Client: Which surface does this nanobody cover on its target, the molybdopterin synthase sulfur carrier subunit from a Planctomycetaceae bacterium?

Target: MNVQIRLFAAARDVAGCDRVEVLLPDMATAADLRTAISKQYPKLDASIRHSLLAINNQYADDATIIPANADIAWIPPVSGG

Starting nanobody: QVQLVESGGGLVQAGGSLRLSCAASGSISSFELLGWYRQAPGKQRELVAVIVDGAPTRYADSVEGRSTISSDNAKNTVYLQLSSLKPEDTAVYYCNAERPIDYSSDDPYNYWGQGTQVTVSS

Modelled complex:
């Protein structure tokens, strides 16, 4: 499945865009998404390490299954990156 | 274009409270992110609180339970309420806002205010 992530702050600056599309297997978790971002957008790896992912107005833990057509936002990290 | 102007800073005793305001010169309803950052002398700027459309409000651990961020779209204003202030909260506080990138326009998508000083004395 193909998902879109909204970027903010340093991630937006590094990517040069406000949204990225990531290809995932069906029933992928938030952990799988973090791994896929690191592989498909290596420049964003530092930004994702300390950031939160919000999925459909809730912060996701690593085990959260990503729904189809999810609204996914990359929330700026606290202090240090 | 939008300009952000912070106010409400000042000198306050430890244990006290302040309400910071960030007045925008234009509509804030189109912004996806509204936030407050702070920078103490010799330190990196750090997130204090942020509202992102479609996400729960986020606070830095250092201020969680002692701060509230909010917005009033009718007044085009973002607020940061700080309570139980500590000397380590001393910093310049900056308002930040981001909107979706409009690739057909040269308008900025990331806006910062000039900052308001908060000084907490013991």
């Amino acid at each position: 499945m193909n998902v879109q992530i909204r970027l903010f702050a340093a991630a937006r600056d590094v990517a040069g865009c406000d949204r990225v599309e990531v290809l995932l297997p069906d029933m992928a978790t938030a952990a799988d998404l973090r791994t896929a971002i690191s592989k498909q957008y290596p420049k964003l790896d530092a930004s994702i390490r300390h950031s939160l992912l919000a999925i459909n107005n809730q912060y996701a833990d690593d085990a959260t299954i990503i729904p189809a057509n999810a609204d996914i936002a990359w929330i700026p990290p606290v202090s240090g990156g | 274009q939008v300009q952000l102007v912070e106010s409400g800073g000042g000198l306050v005793q430890a244990g006290g409270s302040l309400r910071l305001s960030c007045a925008a010169s234009g509509s804030i309803s189109s912004f996806e992110l509204l936030g407050w950052y702070r920078q103490a002398p010799g330190k990196q700027r750090e997130l204090v609180a942020v509202i992102v459309d479609g996400a729960p409000t986020r606070y830095a651990d250092s201020v969680e339970g002692r701060s509230t961020i909010s917005s009033d779209n009718a007044k085009n204003t973002v607020y940061l309420q700080l309570s139980s202030l500590k000397p380590e909260d001393t910093a310049v506080y900056y308002c930040n806002a981001e909107r979706p990138i409009d690739y057909s326009s040269d308008d900025p998508y990331n806006y910062w205010g000039q900052g308001t000083q908060v000084t907490v004395s013991s």

Consultant: It covers a hydrophobic patch around target Phe8, Ile75, Pro76 and Val78, and a charged area including Arg6, Arg12, Asp13, Asp18 and Arg19. Numbering is sequential along each chain. All structures and outcomes here are computed, with nothing measured in a lab.

Client: Taking that nanobody as the baseline, does Pro56Tyr + Glu98Met reduce binding?

Consultant: Yes, predicted binding falls sharply. Binder Pro56 lies against target residues 57 to 59, while binder Glu98 pairs with target Arg12 and hydrogen-bonds to the Ala9 backbone. Methionine cannot replace that charge, but the variant has no reliable pose, and either substitution could be responsible.

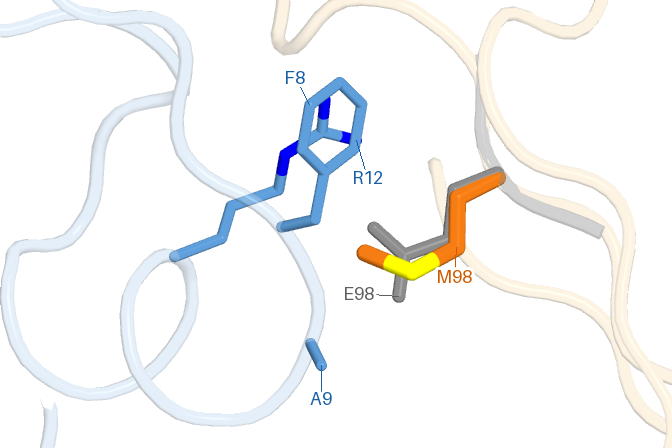
Glu98Met overlaid on the baseline pose near target Phe8, Ala9 and Arg12, with the old side chain gray, the new orange and the target blue. In every panel, a dashed line is a polar contact in that particular model; the text follows the consensus of the predictions, so the two can differ.

Client: Would Asn110Arg be a gain or a loss?

Consultant: A predicted gain, and it becomes the baseline. This CDR3 asparagine makes no consistent contact, whereas arginine reaches target Asp13 for a salt bridge and hydrogen-bonds to the Ala9 backbone. Its length and charge probably both help.

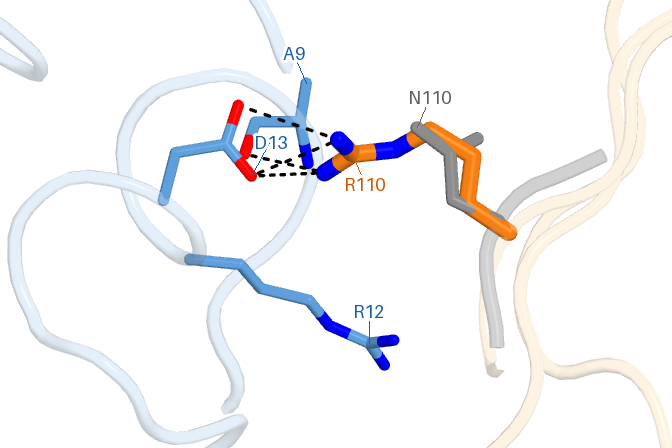
Asn110Arg beside target Ala9, Arg12 and Asp13.

Client: How would you describe the impact of Ala55Trp + Thr57Tyr?

Consultant: Strongly negative, the prediction says. In CDR2, Ala55 sits against target Ile75, and Thr57 grazes target Tyr59. Two large rings may crowd this area, though the variant cannot be placed with confidence.

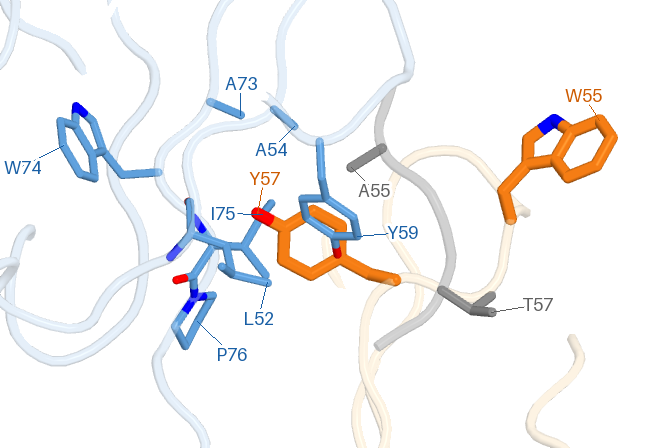
Ala55Trp + Thr57Tyr overlaid on the baseline pose near target Tyr59 and Ile75.

Client: Does Ala55Val + Ile101Arg + Tyr103Thr reduce affinity?

Consultant: Yes, predicted affinity decreases. The valine adds packing but loses a backbone hydrogen bond to target Asn57, and the threonine gives up a faint contact. The arginine gains a salt bridge with target Asp18, yet binder Glu32 loses one with target Arg6. No single cause stands out.

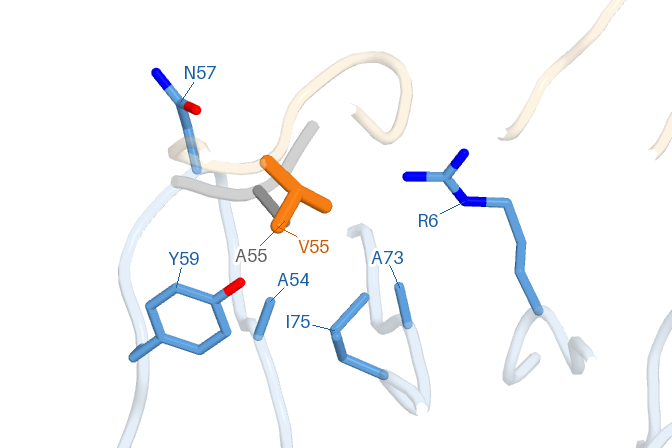
Ala55Val among target Ala54, Asn57, Tyr59 and Ile75.

Client: What's Glu32Tyr + Arg99Gln likely to do?

Consultant: Greatly diminish predicted binding, leaving no dependable pose. Glu32 in CDR1 pairs with target Arg6, Arg12 and Arg19, while binder Arg99 bonds to target Arg12 through its backbone. Removing the acid from that positive cluster seems the likelier problem.

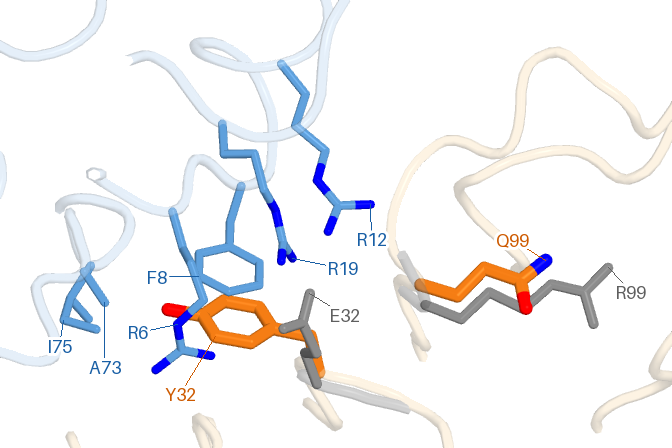
Glu32Tyr + Arg99Gln overlaid on the baseline pose near target Arg6, Arg12 and Arg19.

Client: Can I order Leu33Tyr without worrying about losing binding?

Consultant: Yes, binding is expected to hold steady, though the baseline keeps leucine. Both side chains rest on target Phe8 and Pro76, so the ring apparently does much the same job at this CDR1 position.

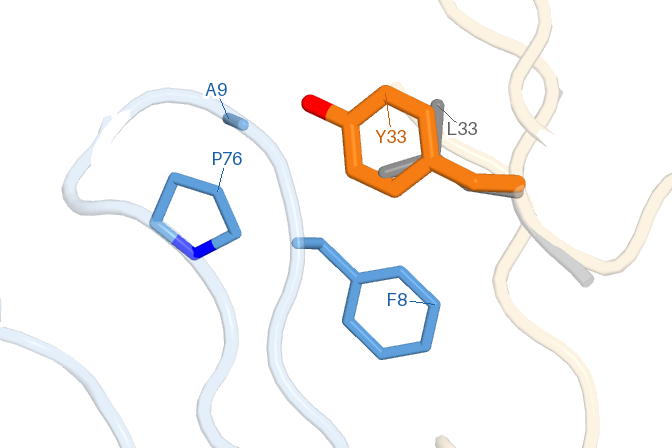
Leu33Tyr beside target Phe8, Ala9 and Pro76.

Client: Does Val52Thr reduce binding?

Consultant: Yes, it reduces predicted binding. Both CDR2 side chains touch target Phe8 and Ile75, but threonine brings a hydroxyl into greasy surroundings, probably at a cost. Binder Asp53 gains a salt bridge to target Arg6, while binder Glu32 loses those to target Arg6 and Arg19.

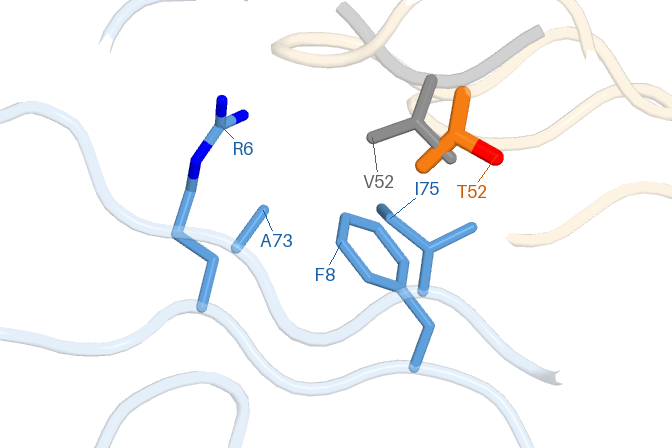
Val52Thr beside target Phe8 and Ile75.

Client: Would Leu33Ile + Tyr109Gly be a gain or a loss?

Consultant: A large predicted loss, with no trustworthy pose. Tyr109 in CDR3 leans on target Arg12 and hydrogen-bonds to Asp13. Glycine removes that side chain and may loosen the loop, while isoleucine's branching may fit target Phe8 less well.

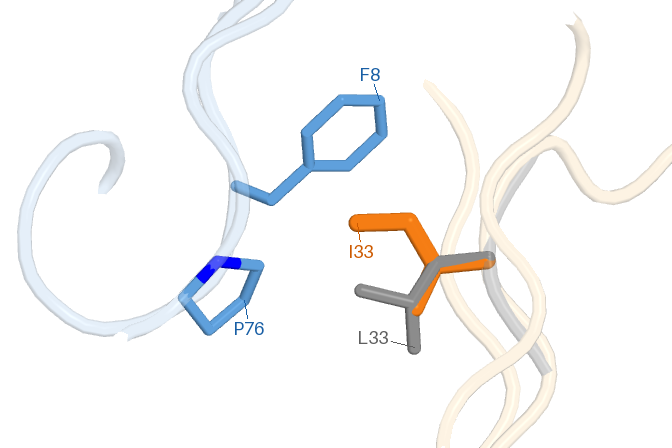
Leu33Ile overlaid on the baseline pose near target Phe8 and Pro76.

Client: How would you describe the impact of Asp53Glu + Ala55Ser + Ile101His?

Consultant: Very negative, by prediction. In the baseline, these positions make backbone hydrogen bonds to target Arg6, Asn57 and Asp18, respectively. More polar replacements might disturb packing on target Ile75 and Cys17, but the pose is too uncertain to tell.

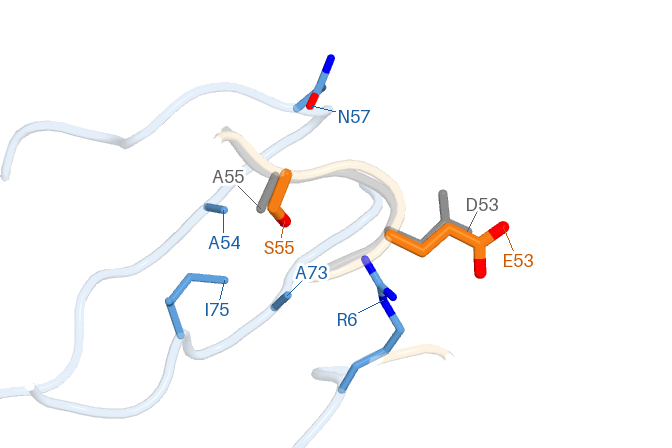
Asp53Glu + Ala55Ser near target Arg6, Asn57 and Ile75.

Client: Does Thr57Ala + Tyr103Asn + Arg110Lys reduce affinity?

Consultant: Yes, computed affinity drops steeply. Lysine keeps the salt bridge to target Asp13 but loses the bond to the Ala9 backbone. The other two positions only brush the target, so arginine may offer more than charge, although this design does not isolate it.

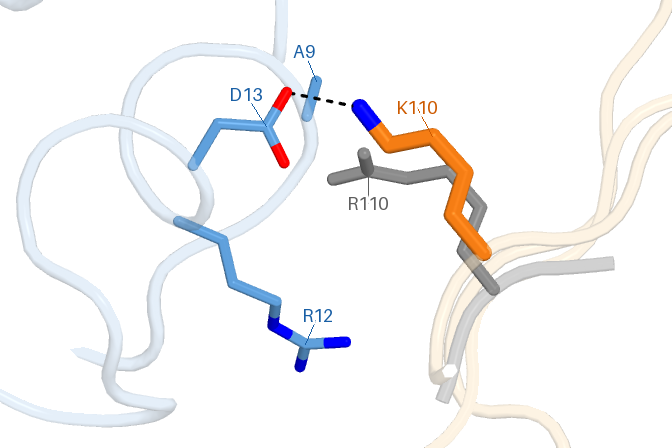
Arg110Lys beside target Ala9, Arg12 and Asp13.

Client: What's Pro56Leu + Ile101Glu + Tyr109Thr likely to do?

Consultant: Enhance predicted binding, so all three enter the baseline. The glutamate forms a salt bridge with target Arg12, which binder Glu32 relinquishes, and the threonine hydrogen-bonds to that same arginine. The leucine keeps packing against target Asn57 and Tyr59, though CDR2 loses backbone hydrogen bonds. New polar partners for target Arg12 may explain the gain.

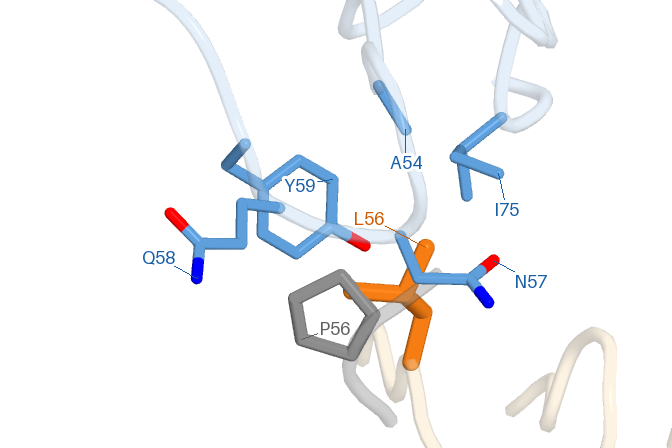
Pro56Leu beside target Asn57, Gln58 and Tyr59.

Client: Can I order Leu33Tyr + Ala55Val + Arg99Tyr without risking binding?

Consultant: Yes, binding is predicted to improve, and this becomes the baseline. Binder Tyr33 touches target Ala9 as well as Phe8 and Pro76. Valine reaches target Asn57, where the alanine no longer makes steady contact, and binder Tyr99 keeps the backbone bond to target Arg12. Framework Glu46 also gains a hydrogen bond to target Ser79. Leu33Tyr alone is neutral on an earlier baseline, so credit stays with the combination.

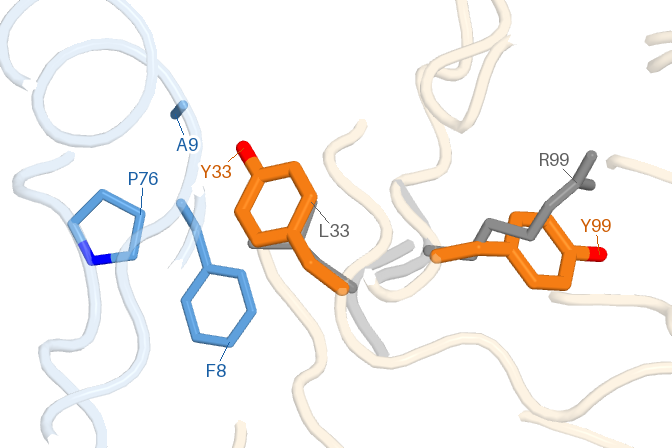
Leu33Tyr + Arg99Tyr with target Phe8, Ala9 and Pro76.

Client: Does Tyr33Arg reduce binding?

Consultant: Yes, predicted binding drops severely, and no convincing pose remains. The tyrosine covers nonpolar target Phe8, Ala9 and Pro76, where burying a charge is probably costly.

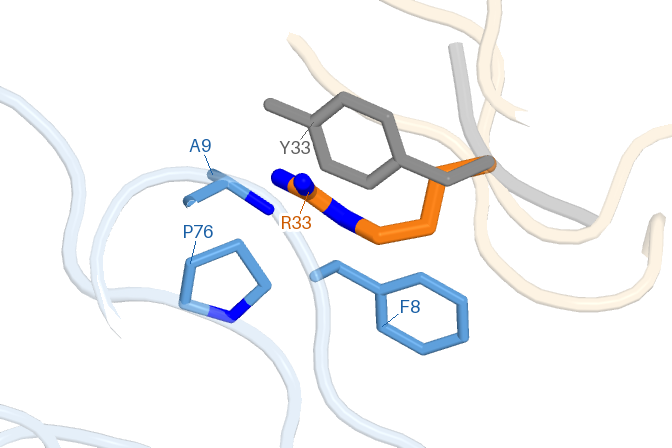
Tyr33Arg overlaid on the baseline pose near target Phe8, Ala9 and Pro76.

Client: Would Glu32Tyr + Thr109Tyr be a gain or a loss?

Consultant: A large predicted loss. Binder Tyr32 touches target Arg6 and Phe8 but forfeits the salt bridges to Arg6 and Arg19. Binder Tyr109 trades a hydrogen bond for packing on target Arg12, and framework contacts with target Ser79 disappear. Earlier baselines accommodate Tyr109, so I mainly suspect the missing acid.

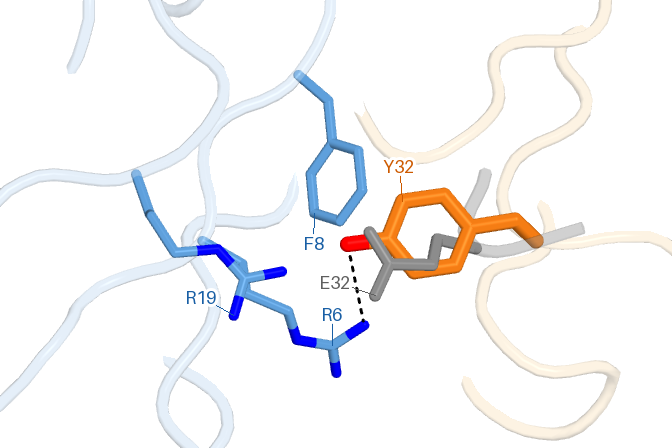
Glu32Tyr beside target Arg6, Phe8 and Arg19.

Client: How would you describe the impact of Val55Gln + Arg58Phe + Glu101His?

Consultant: Heavily negative, as modelled. Arg58 in CDR2 hydrogen-bonds to the target backbone at His50, Ile75, Pro76 and Gly81, whereas phenylalanine only packs against target Leu52 and Ile75. Histidine loses the salt bridge to target Arg12. The glutamine's new bond to target Asn57 apparently cannot compensate.

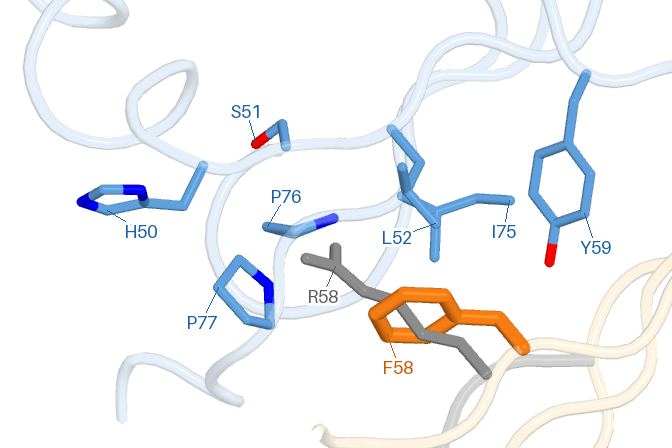
Arg58Phe among target His50, Leu52, Ile75 and Pro76.

Client: Does Leu56Asp + Arg58Tyr + Tyr103Phe reduce affinity?

Consultant: Yes, predicted affinity falls greatly, and the pose is unresolved. Aspartate would put a charge where leucine meets target Tyr59, and tyrosine is unlikely to reproduce arginine's bonds to the target backbone. Binder Tyr103 only skims target Cys17, making it a weaker suspect.

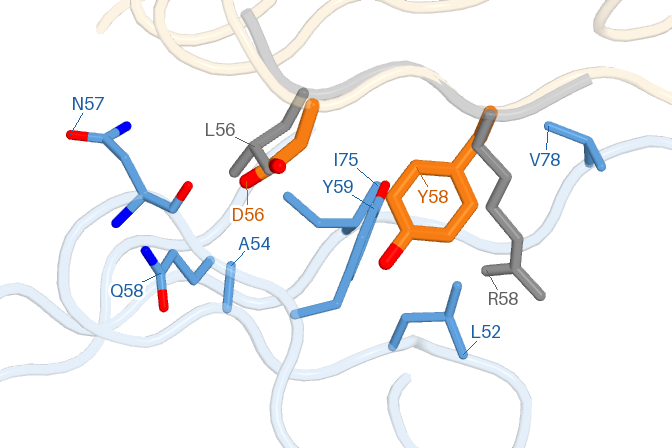
Leu56Asp + Arg58Tyr overlaid on the baseline pose near target Leu52, Tyr59 and Ile75.

Client: What's Arg58Asn + Glu101Leu + Arg110Asp likely to do?

Consultant: Diminish predicted binding by a wide margin. Of the arginine's bonds to the target backbone, the shorter asparagine keeps only that to Pro76. Leucine loses the salt bridge to target Arg12, and aspartate loses the one to target Asp13. All three may contribute.

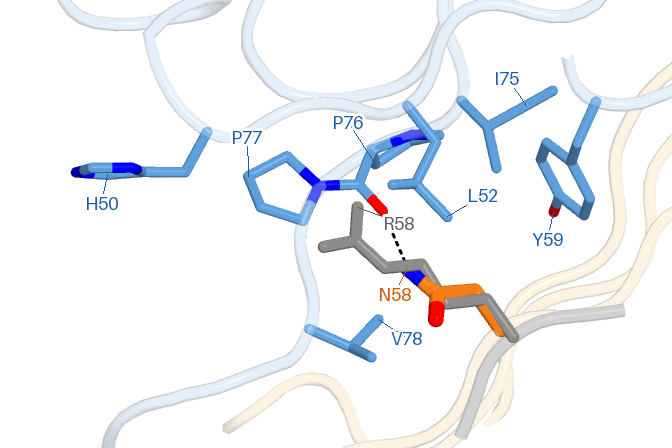
Arg58Asn among target His50, Leu52, Pro76 and Val78.

Client: Can I order Ile28Leu + Phe31Leu without worrying about losing binding?

Consultant: Yes, binding is expected to improve, and both are kept. Neither CDR1 position touches the target consistently, before or after. Binder Glu32 gains packing against target Arg6, perhaps through a shift in the loop, but the contacts do not really explain the gain.

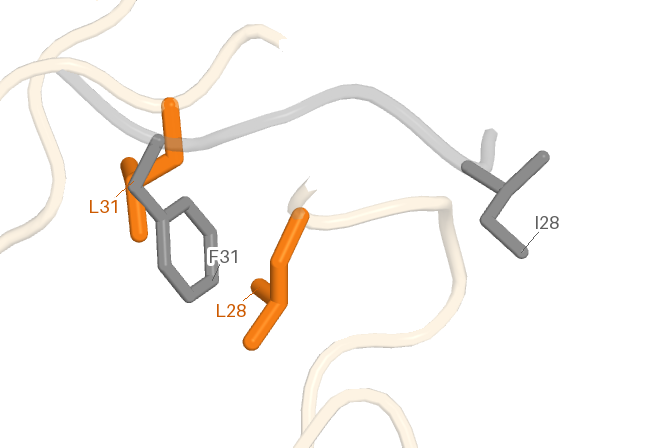
Ile28Leu + Phe31Leu, with the earlier binder overlaid on the variant's pose and no target residue near enough to draw.

Client: Which design comes out best overall?

Consultant: That one, with predicted binding far better than at the start. It carries Ile28Leu + Phe31Leu + Leu33Tyr + Ala55Val + Pro56Leu + Arg99Tyr + Ile101Glu + Tyr109Thr + Asn110Arg.

Its sequence: QVQLVESGGGLVQAGGSLRLSCAASGSLSSLEYLGWYRQAPGKQRELVAVIVDGVLTRYADSVEGRSTISSDNAKNTVYLQLSSLKPEDTAVYYCNAEYPEDYSSDDPTRYWGQGTQVTVSS

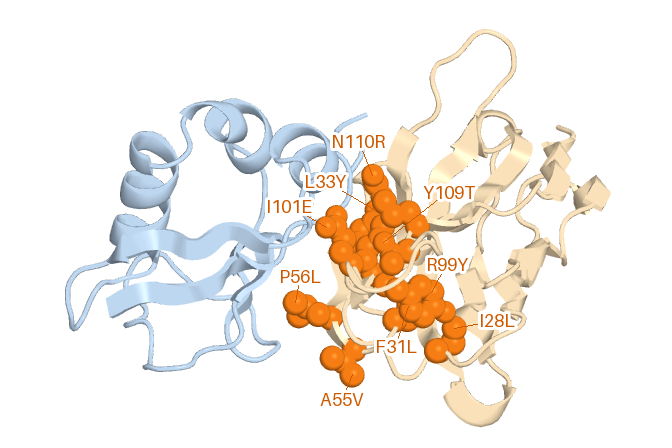
The final complex, with the target pale blue, the binder pale orange and side chains that differ from the start as orange spheres.

Client: So what does this target want from a binder?

Consultant: The predictions favor hydrophobic cover for target Phe8, Ile75 and Pro76, from leucine or tyrosine at binder position 33 and valine at 52. Around that, they favor matched charges: binder Glu32 facing target Arg6 and Arg19, binder Glu98 and Glu101 facing target Arg12, and binder Arg110 facing target Asp13. Binder Arg58 appears valuable for hydrogen bonds to the target backbone, while framework Glu46 and Leu47 hold the stretch around target Ser79.

Single substitutions support arginine at binder position 110, and argue against arginine at 33 and threonine at 52. The predictions also discourage replacing binder Glu32, Arg58 or Glu98, or putting large rings at both 55 and 57, though that evidence comes only from combined substitutions.